# Redesigning a minibinder for a 3-hydroxyacyl-ACP dehydratase

A loop methionine, long, flexible and nonpolar, marked the binding site on this 3-hydroxyacyl-ACP dehydratase from Desulfovibrionaceae. The starting binder was a helical protein of 83 residues. All structures were computer models, and all effects on binding were predicted from them rather than measured.

Target sequence: MKLPVEAHAIIPHRDSMLLIRELTEAAEGRGTATARIGRNGIAVDESGGLDPLAFVELTAQTYAAVKGWELMQDGEEFPIGYLVGVQKFESLGTAKAGDELTIHVETVGQFEGFAVVEGAVRREETLLAELKIKLWVPEDGTEAPL

Starting binder: MSDKEEFEKILKEIQKILNKAGYKVDLFKDKEKKEKAFELYKEFKKATGGKPEQYGKKKVQLFFLIMLRKIFKVENLLKLLID

Backbone model:
């Protein structure tokens, strides 16, 4: 399966919870996804503004798509990663319904099923957010603690 | 437990957190806002396959912070998310 790939082919998120559209780049724990902000999204307010907390979810879904696609190349199934922390979040700009965003992620640390991931969200060349999040990815197929 | 009972239990827990953090909002005062928030909760639950906690506590927390801003217009919520 060659990139780009629709995100719904890789990750299980659906409907209003699927925020990214396509995975366009993925290698060695880094990658890029696209997103188009829908008017009726959970995180979109009455004025069409995107809640900046959605940048966290956009980053998490992009990482899940990168890992999911990489594992699919090896014929493996990828369990859903669990968002377990937000270590840093810089909100630098805003987005609204109709915007087309790109989300870049890079794995910067791994330890016993945890991954620390840096994310950057852009509209064209404008940087809207930079973040660092922590995910837990089960190594043996067990469900994450809640 | 019905979805409405589950939502109201969660909303009570969120109210306690907001009170402890010094926020001055009453999530139960405006019935129309509470009903809108419940509809959003049902949408979130459906989109996660009926079991949103399976994605981890931080994702559930993220949803409720978005809901608080969208429906209840609560400001300055980011500090509750950052570790």
């Amino acid at each position: 399966m060659k990139l780009p790939v629709e995100a719904h082919a890789i990750i299980p998120h659906r409907d209003s919870m699927l925020l990214i559209r396509e995975l366009t780049e993925a290698a060695e724990g880094r990658g890029t996804a696209t997103a188009r902000i829908g008017r009726n999204g959970i995180a979109v307010d009455e004025s069409g503004g995107l809640d900046p907390l959605a940048f966290v979810e956009l980053t998490a879904q992009t990482y899940a798509a990168v890992k999911g696609w990489e594992l699919m190349q090896d014929g493996e199934e990828f369990p859903i990663g669990y968002l377990v922390g937000v270590q840093k979040f810089e909100s630098l700009g805003t987005a609204k319904a109709g915007d087309e965003l790109t989300i870049h992620v890079e794995t910067v640390g791994q330890f016993e099923g945890f991954a620390v991931v840096e994310g950057a969200v852009r509209r064209e060349e404008t940087l809207l957010a930079e973040l660092k999040i922590k995910l837990w990815v089960p190594e043996d197929g067990t469900e994450a603690p809640l | 437990m019905s979805d409405k009972e589950e939502f109201e239990k969660i909303l009570k827990e969120i109210q306690k957190i907001l009170n402890k953090a010094g926020y001055k909002v009453d999530l139960f005062k405006d019935k129309e806002k509470k009903e809108k928030a419940f509809e959003l909760y049902k949408e979130f639950k459906k989109a996660t396959g009926g079991k949103p906690e399976q994605y981890g506590k931080k994702k559930v927390q993220l949803f409720f912070l978005i809901m608080l801003r969208k429906i209840f217009k609560v400001e300055n919520l980011l500090k509750l998310l950052i570790d």

Every swap was made in the binder, on the best design so far.

## Step 1: A47G + Q54Y + L78K

Swapping in A47G + Q54Y + L78K gave a much stronger predicted binder. In helix 2, A47 had rested against target M17, whereas G47 formed a backbone-to-backbone hydrogen bond with target R14, perhaps because glycine allowed a closer approach. In helix 4, K78 kept the leucine's contact with target F89 and added a hydrogen bond to its backbone. Loop residue Y54 only grazed the target. No swap could be credited alone, and all three were carried forward.

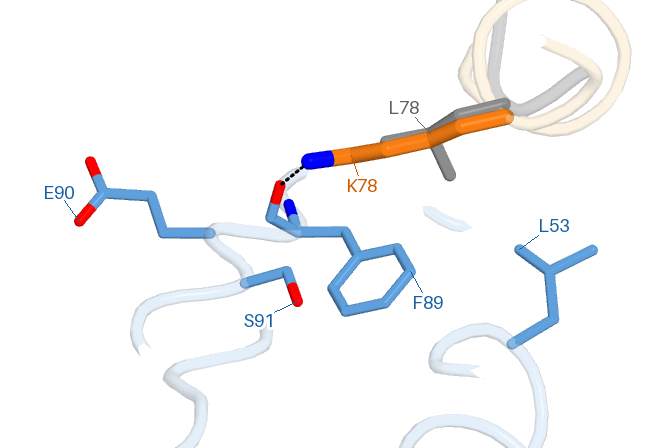
L78K beside target L53, F89 and E90, with the old side chain gray, the new one orange and target residues blue. The close-ups each come from a single predicted structure, whose polar contacts are dashed; only those that persist from model to model count as bonds in the text.

## Step 2: E43K + E53Q + L65F + K70F

Introducing E43K + E53Q + L65F + K70F brought a steep decline in predicted binding, and the complex could not be modelled reliably. Binder E43 had hydrogen-bonded to target S16, L65 had touched target L53, and K70 had bonded to the backbone of target G41 and I42. Phenylalanine cannot donate such bonds, one plausible reason for the loss. The swaps were dropped.

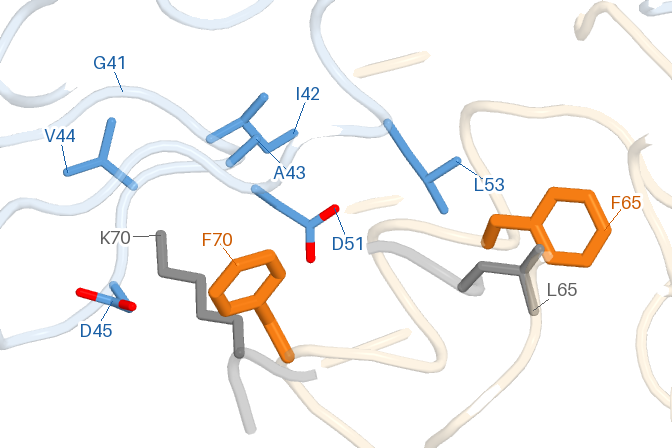
K70F and L65F near target G41, I42 and L53.

## Step 3: F63W

The F63W swap severely impaired predicted binding and was not kept. In helix 3, F63 had touched target I42, and the larger indole also reached M17, L19 and E57. However, binder Y55 lost the backbone hydrogen bond to target L83 that it had gained in step 1. The ring may have fitted only by displacing its neighbours.

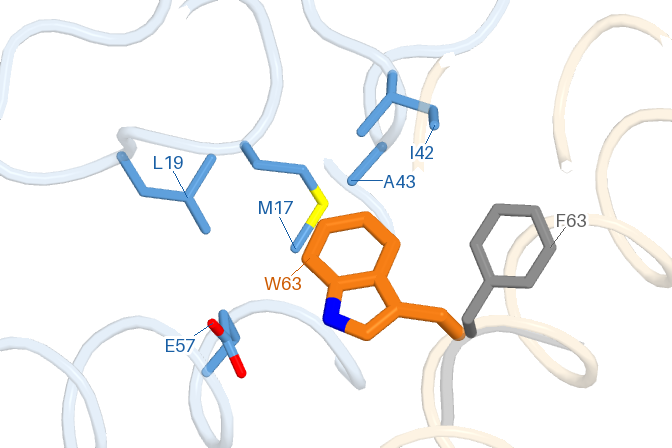
F63W among target M17, L19, I42 and E57.

## Step 4: K78D

The K78D variant was predicted to bind less tightly than the best design so far. Lysine had lain against target F89 and bonded to its backbone, while aspartate merely brushed target L53. It was probably too short, and a carboxylate cannot donate a hydrogen bond to a carbonyl. K78 stayed.

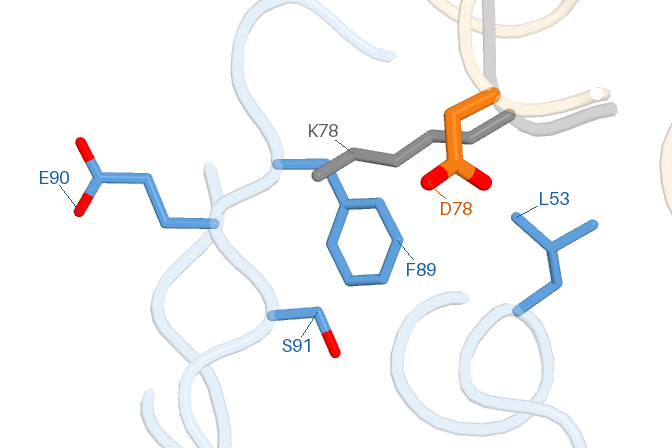
K78D near target L53, F89 and E90.

## Step 5: Y54V + K58W + R69H + D83F

For Y54V + K58W + R69H + D83F, the forecast was far worse binding. Binder D83 had hydrogen-bonded to the backbone of target strand residue V86, but F83 made no lasting contact. W58 bonded to the backbone of target V84 yet lost lysine's contact with L83, and H69 traded a salt bridge to target D51 for a hydrogen bond. Loosening along the strand may have contributed. None was kept.

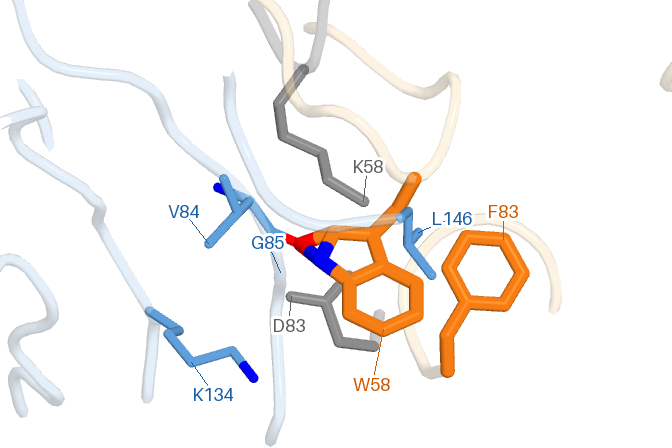
K58W and D83F near target V84 and G85, with the old binder laid onto the new pose.

## Step 6: K46R + G47E + E53V + R69M

Predicted binding strength for K46R + G47E + E53V + R69M was far lower, and no dependable binding arrangement emerged. Glutamate may have crowded the spot where binder G47 met the backbone of target R14, and methionine could not replace the salt bridge to target D51. The causes could not be separated, and the set was discarded.

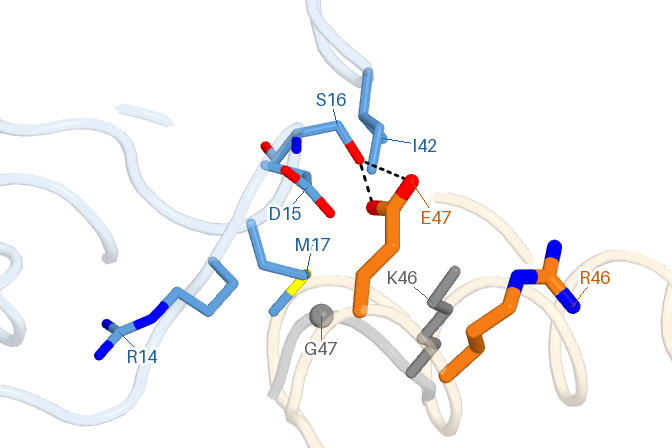
G47E and K46R beside target R14, D15, S16 and M17.

## Step 7: R69N

Swapping in R69N left the binder with stronger predicted binding. In helix 3, arginine had formed a salt bridge with target D51, which asparagine only just reached. The contacts did not explain the gain, although exposed salt bridges often do little to repay the cost of immobilizing a long side chain. N69 was carried forward.

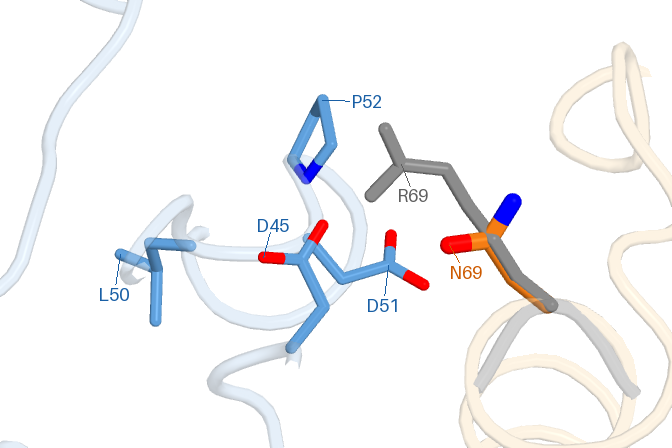
R69N beside target D45 and D51.

## Step 8: K4Y + K59A + F63W + M67I

Introducing K4Y + K59A + F63W + M67I improved predicted binding. A59 gave up the lysine's salt bridge to target E57, while W63 reached target M17, L19, I42 and E57. Binder Y55 gained contacts with target H13 and M17. I67 skimmed target I42, and Y4 stayed off the interface.

Since F63W alone had fared badly, its surroundings evidently mattered. Shortening residue 59, one helical turn away, may have made room for the indole, though this was not tested separately. All four swaps were carried forward.

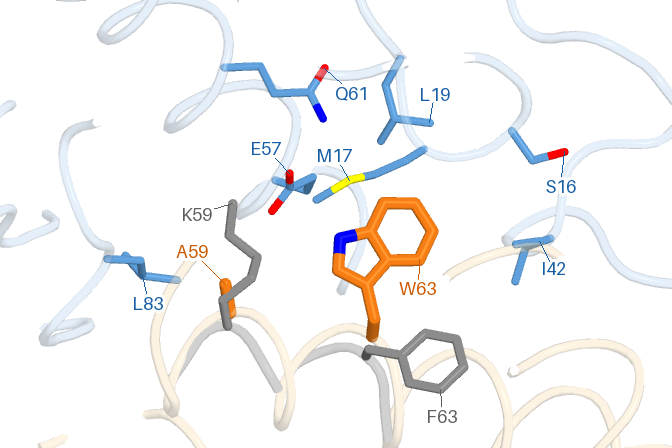
F63W and K59A near target M17, L19, I42, E57 and L83.

## Step 9: T48F

The T48F swap weakened predicted binding. In helix 2, threonine had touched target M17. Phenylalanine reached target P12 and H13 instead, and binder Y55 lost its contact with P12, suggesting that the two rings competed for one surface. T48 stayed.

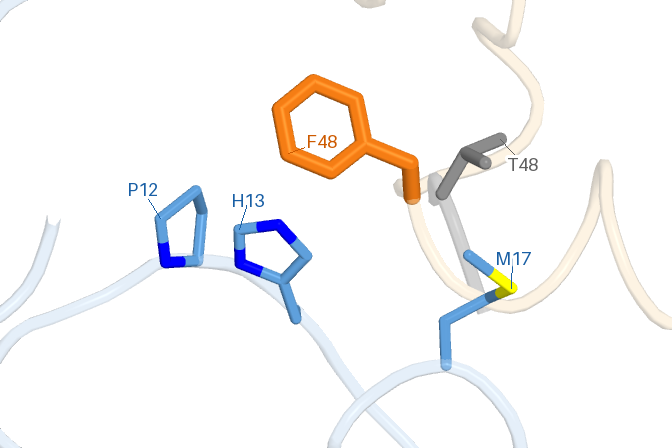
T48F near target P12, H13 and M17.

## Step 10: I66E

The I66E variant was predicted to bind far less tightly, and its placement on the target was uncertain. In helix 3, I66 had nestled among target I42, A43 and L53. Burying a charge in this nonpolar patch, close to the acidic target D51, was probably costly. The swap was dropped.

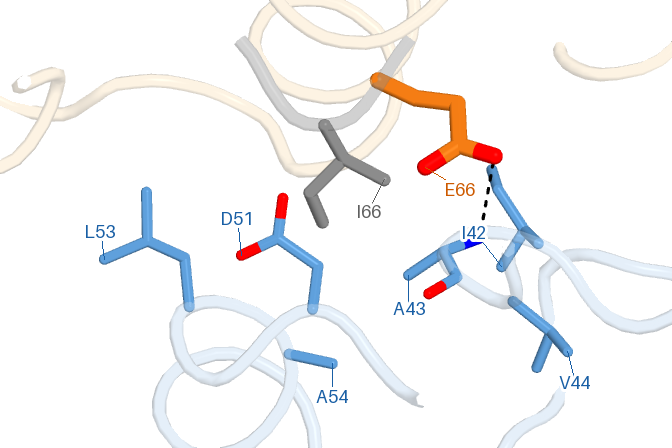
I66E among target I42, A43, D51 and L53.

## Step 11: E43Y + G56M + A59Y

For E43Y + G56M + A59Y, the prediction was much worse binding. Y43 lost the glutamate's hydrogen bond to target S16. M56 reached target Y82, V84 and W136, and Y59 hydrogen-bonded to target E57, but binder Y55 lost touch with target P12 and H13. The added bulk apparently disturbed the existing fit, and none of it was kept.

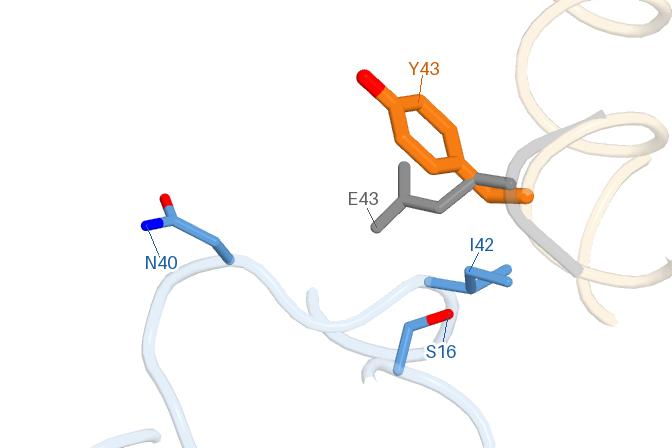
E43Y near target S16, N40 and I42.

## Step 12: E43Q + Y55I + I67L + K78V

Computed binding strength for E43Q + Y55I + I67L + K78V was much lower. In the binder's loop, Y55 had spanned target P12, H13 and M17, whereas isoleucine reached only M17. Q43 lost the hydrogen bond to target S16, and V78 the one to the F89 backbone. Nonpolar contacts from L67 and V78 seemingly did not compensate, and the set was discarded.

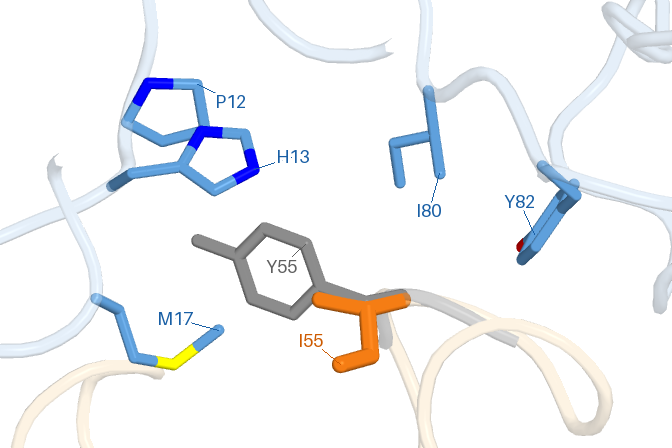
Y55I beside target P12, H13 and M17.

## Step 13: G47T + Y55K + K58P + I82L

Swapping in G47T + Y55K + K58P + I82L gave a far weaker predicted binder with no trustworthy docked model. Threonine added bulk beside target R14, and lysine replaced the ring covering target P12, H13 and M17. Proline removed the side chain lying along target L83 and V84 and may have distorted helix 3. Any of these could have contributed, and no swap was kept.

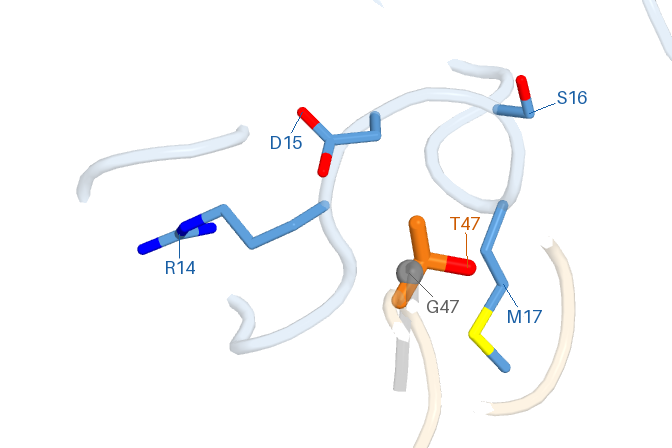
G47T near target R14, D15, S16 and M17, with the variant laid onto the earlier design's pose.

## Step 14: W63F

Introducing W63F caused a sharp fall in predicted binding. Phenylalanine still touched target M17 and E57 but missed L19 and I42, and binder Y55 slipped off target P12 and M17. This single reversal showed that the models now favored tryptophan, opposite to step 3. With alanine at 59, the smaller ring probably left space unfilled. W63 stayed.

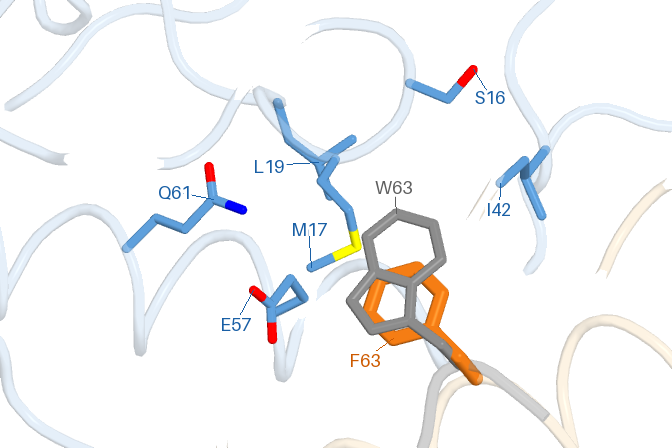
W63F among target M17, L19, I42 and E57.

## Step 15: I66M

The I66M swap left predicted binding about the same. Methionine kept the contact with target L53 and exchanged I42 and A43 for A54. The patch apparently accepted another nonpolar shape, but with no clear gain, I66 was retained.

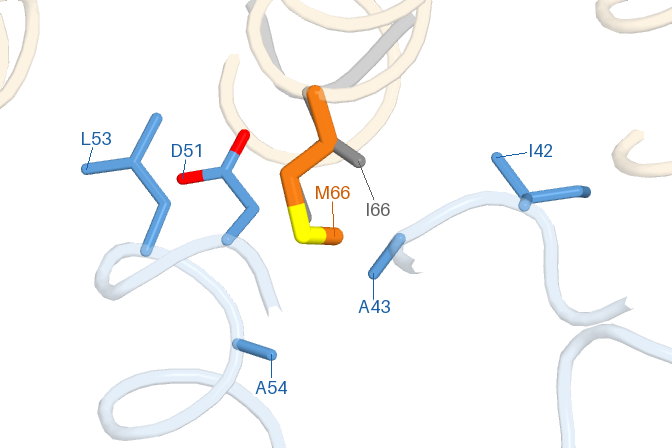
I66M among target I42, A43, L53 and A54.

## Step 16: I66N

The I66N variant was predicted to bind much less tightly and yielded no convincing complex. Asparagine is uncharged, so charge alone seemed insufficient to explain the trend at 66. More likely, target I42, A43 and L53 needed a nonpolar partner, as isoleucine and methionine both were. I66 stayed.

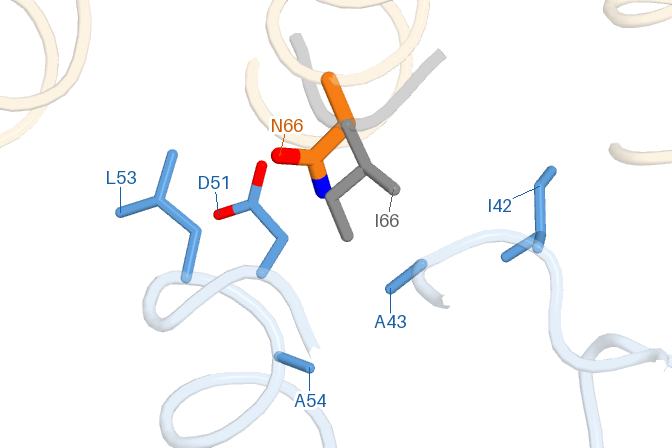
I66N among target I42, A43, D51 and L53.

## Step 17: G47A + W63F + N69R + K78L

For G47A + W63F + N69R + K78L, the expectation was far worse binding. All four restored starting residues. A47 lost the backbone bond to target R14, L78 lost the bond to target F89, and F63 touched only target I42. R69 regained the salt bridge to target D51, where N69 had by then formed a hydrogen bond. The result agreed with steps 7 and 14, and the reversals were dropped.

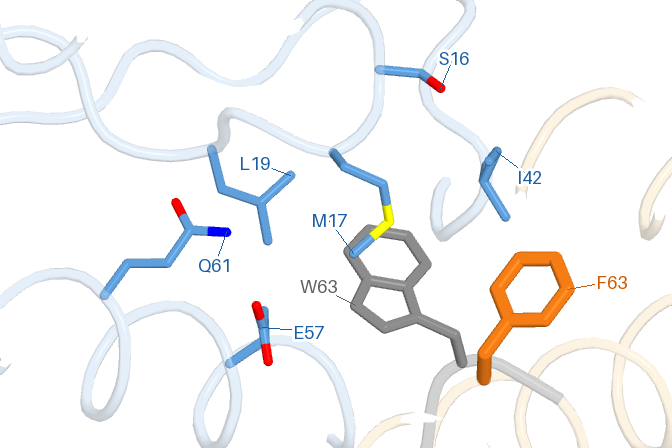
W63F near target M17, L19, I42 and E57.

## The final design

The best design overall came from step 8 and carried K4Y + A47G + Q54Y + K59A + F63W + M67I + R69N + L78K. It was predicted to bind far better than the start, with a confidently modelled interface.

Final binder: MSDYEEFEKILKEIQKILNKAGYKVDLFKDKEKKEKAFELYKEFKKGTGGKPEYYGKKAVQLWFLIILNKIFKVENLKKLLID

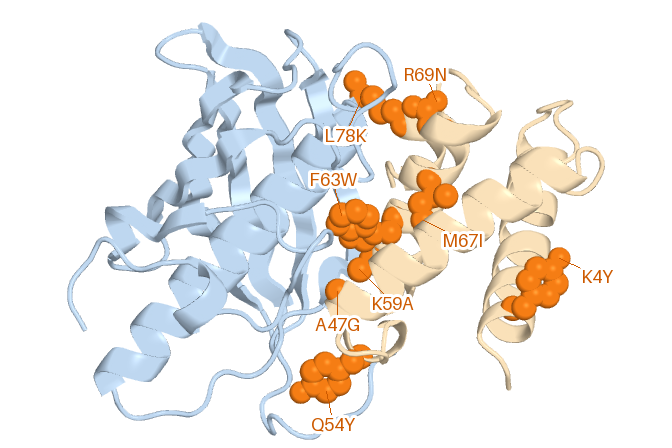
The final complex, with the target pale blue, the binder pale orange and side chains that differ from the start as orange spheres.

## What the target wanted

The predictions favored a nonpolar core. Binder W63 spanned target M17, L19 and I42, but was preferred only in a design that also had alanine at 59. Position 66 needed a nonpolar side chain, isoleucine or methionine, against target L53, which the untested L62 also touched. Binder Y55 covered target P12, H13 and M17, though it was never varied alone.

Around that core, single swaps favored asparagine over arginine at 69 and lysine over aspartate at 78. Combined swaps gave weaker support to other hydrogen-bonding residues: binder E43 to target S16, G47 to R14, K70 to the G41 loop and D83 to V86.

The models disfavored polar residues at 66, a bulky ring at 48, and sets of swaps that enlarged residues 47, 56 or 59. Extra contacts and salt bridges were no guarantee of better predicted binding, particularly when neighbouring contacts were lost.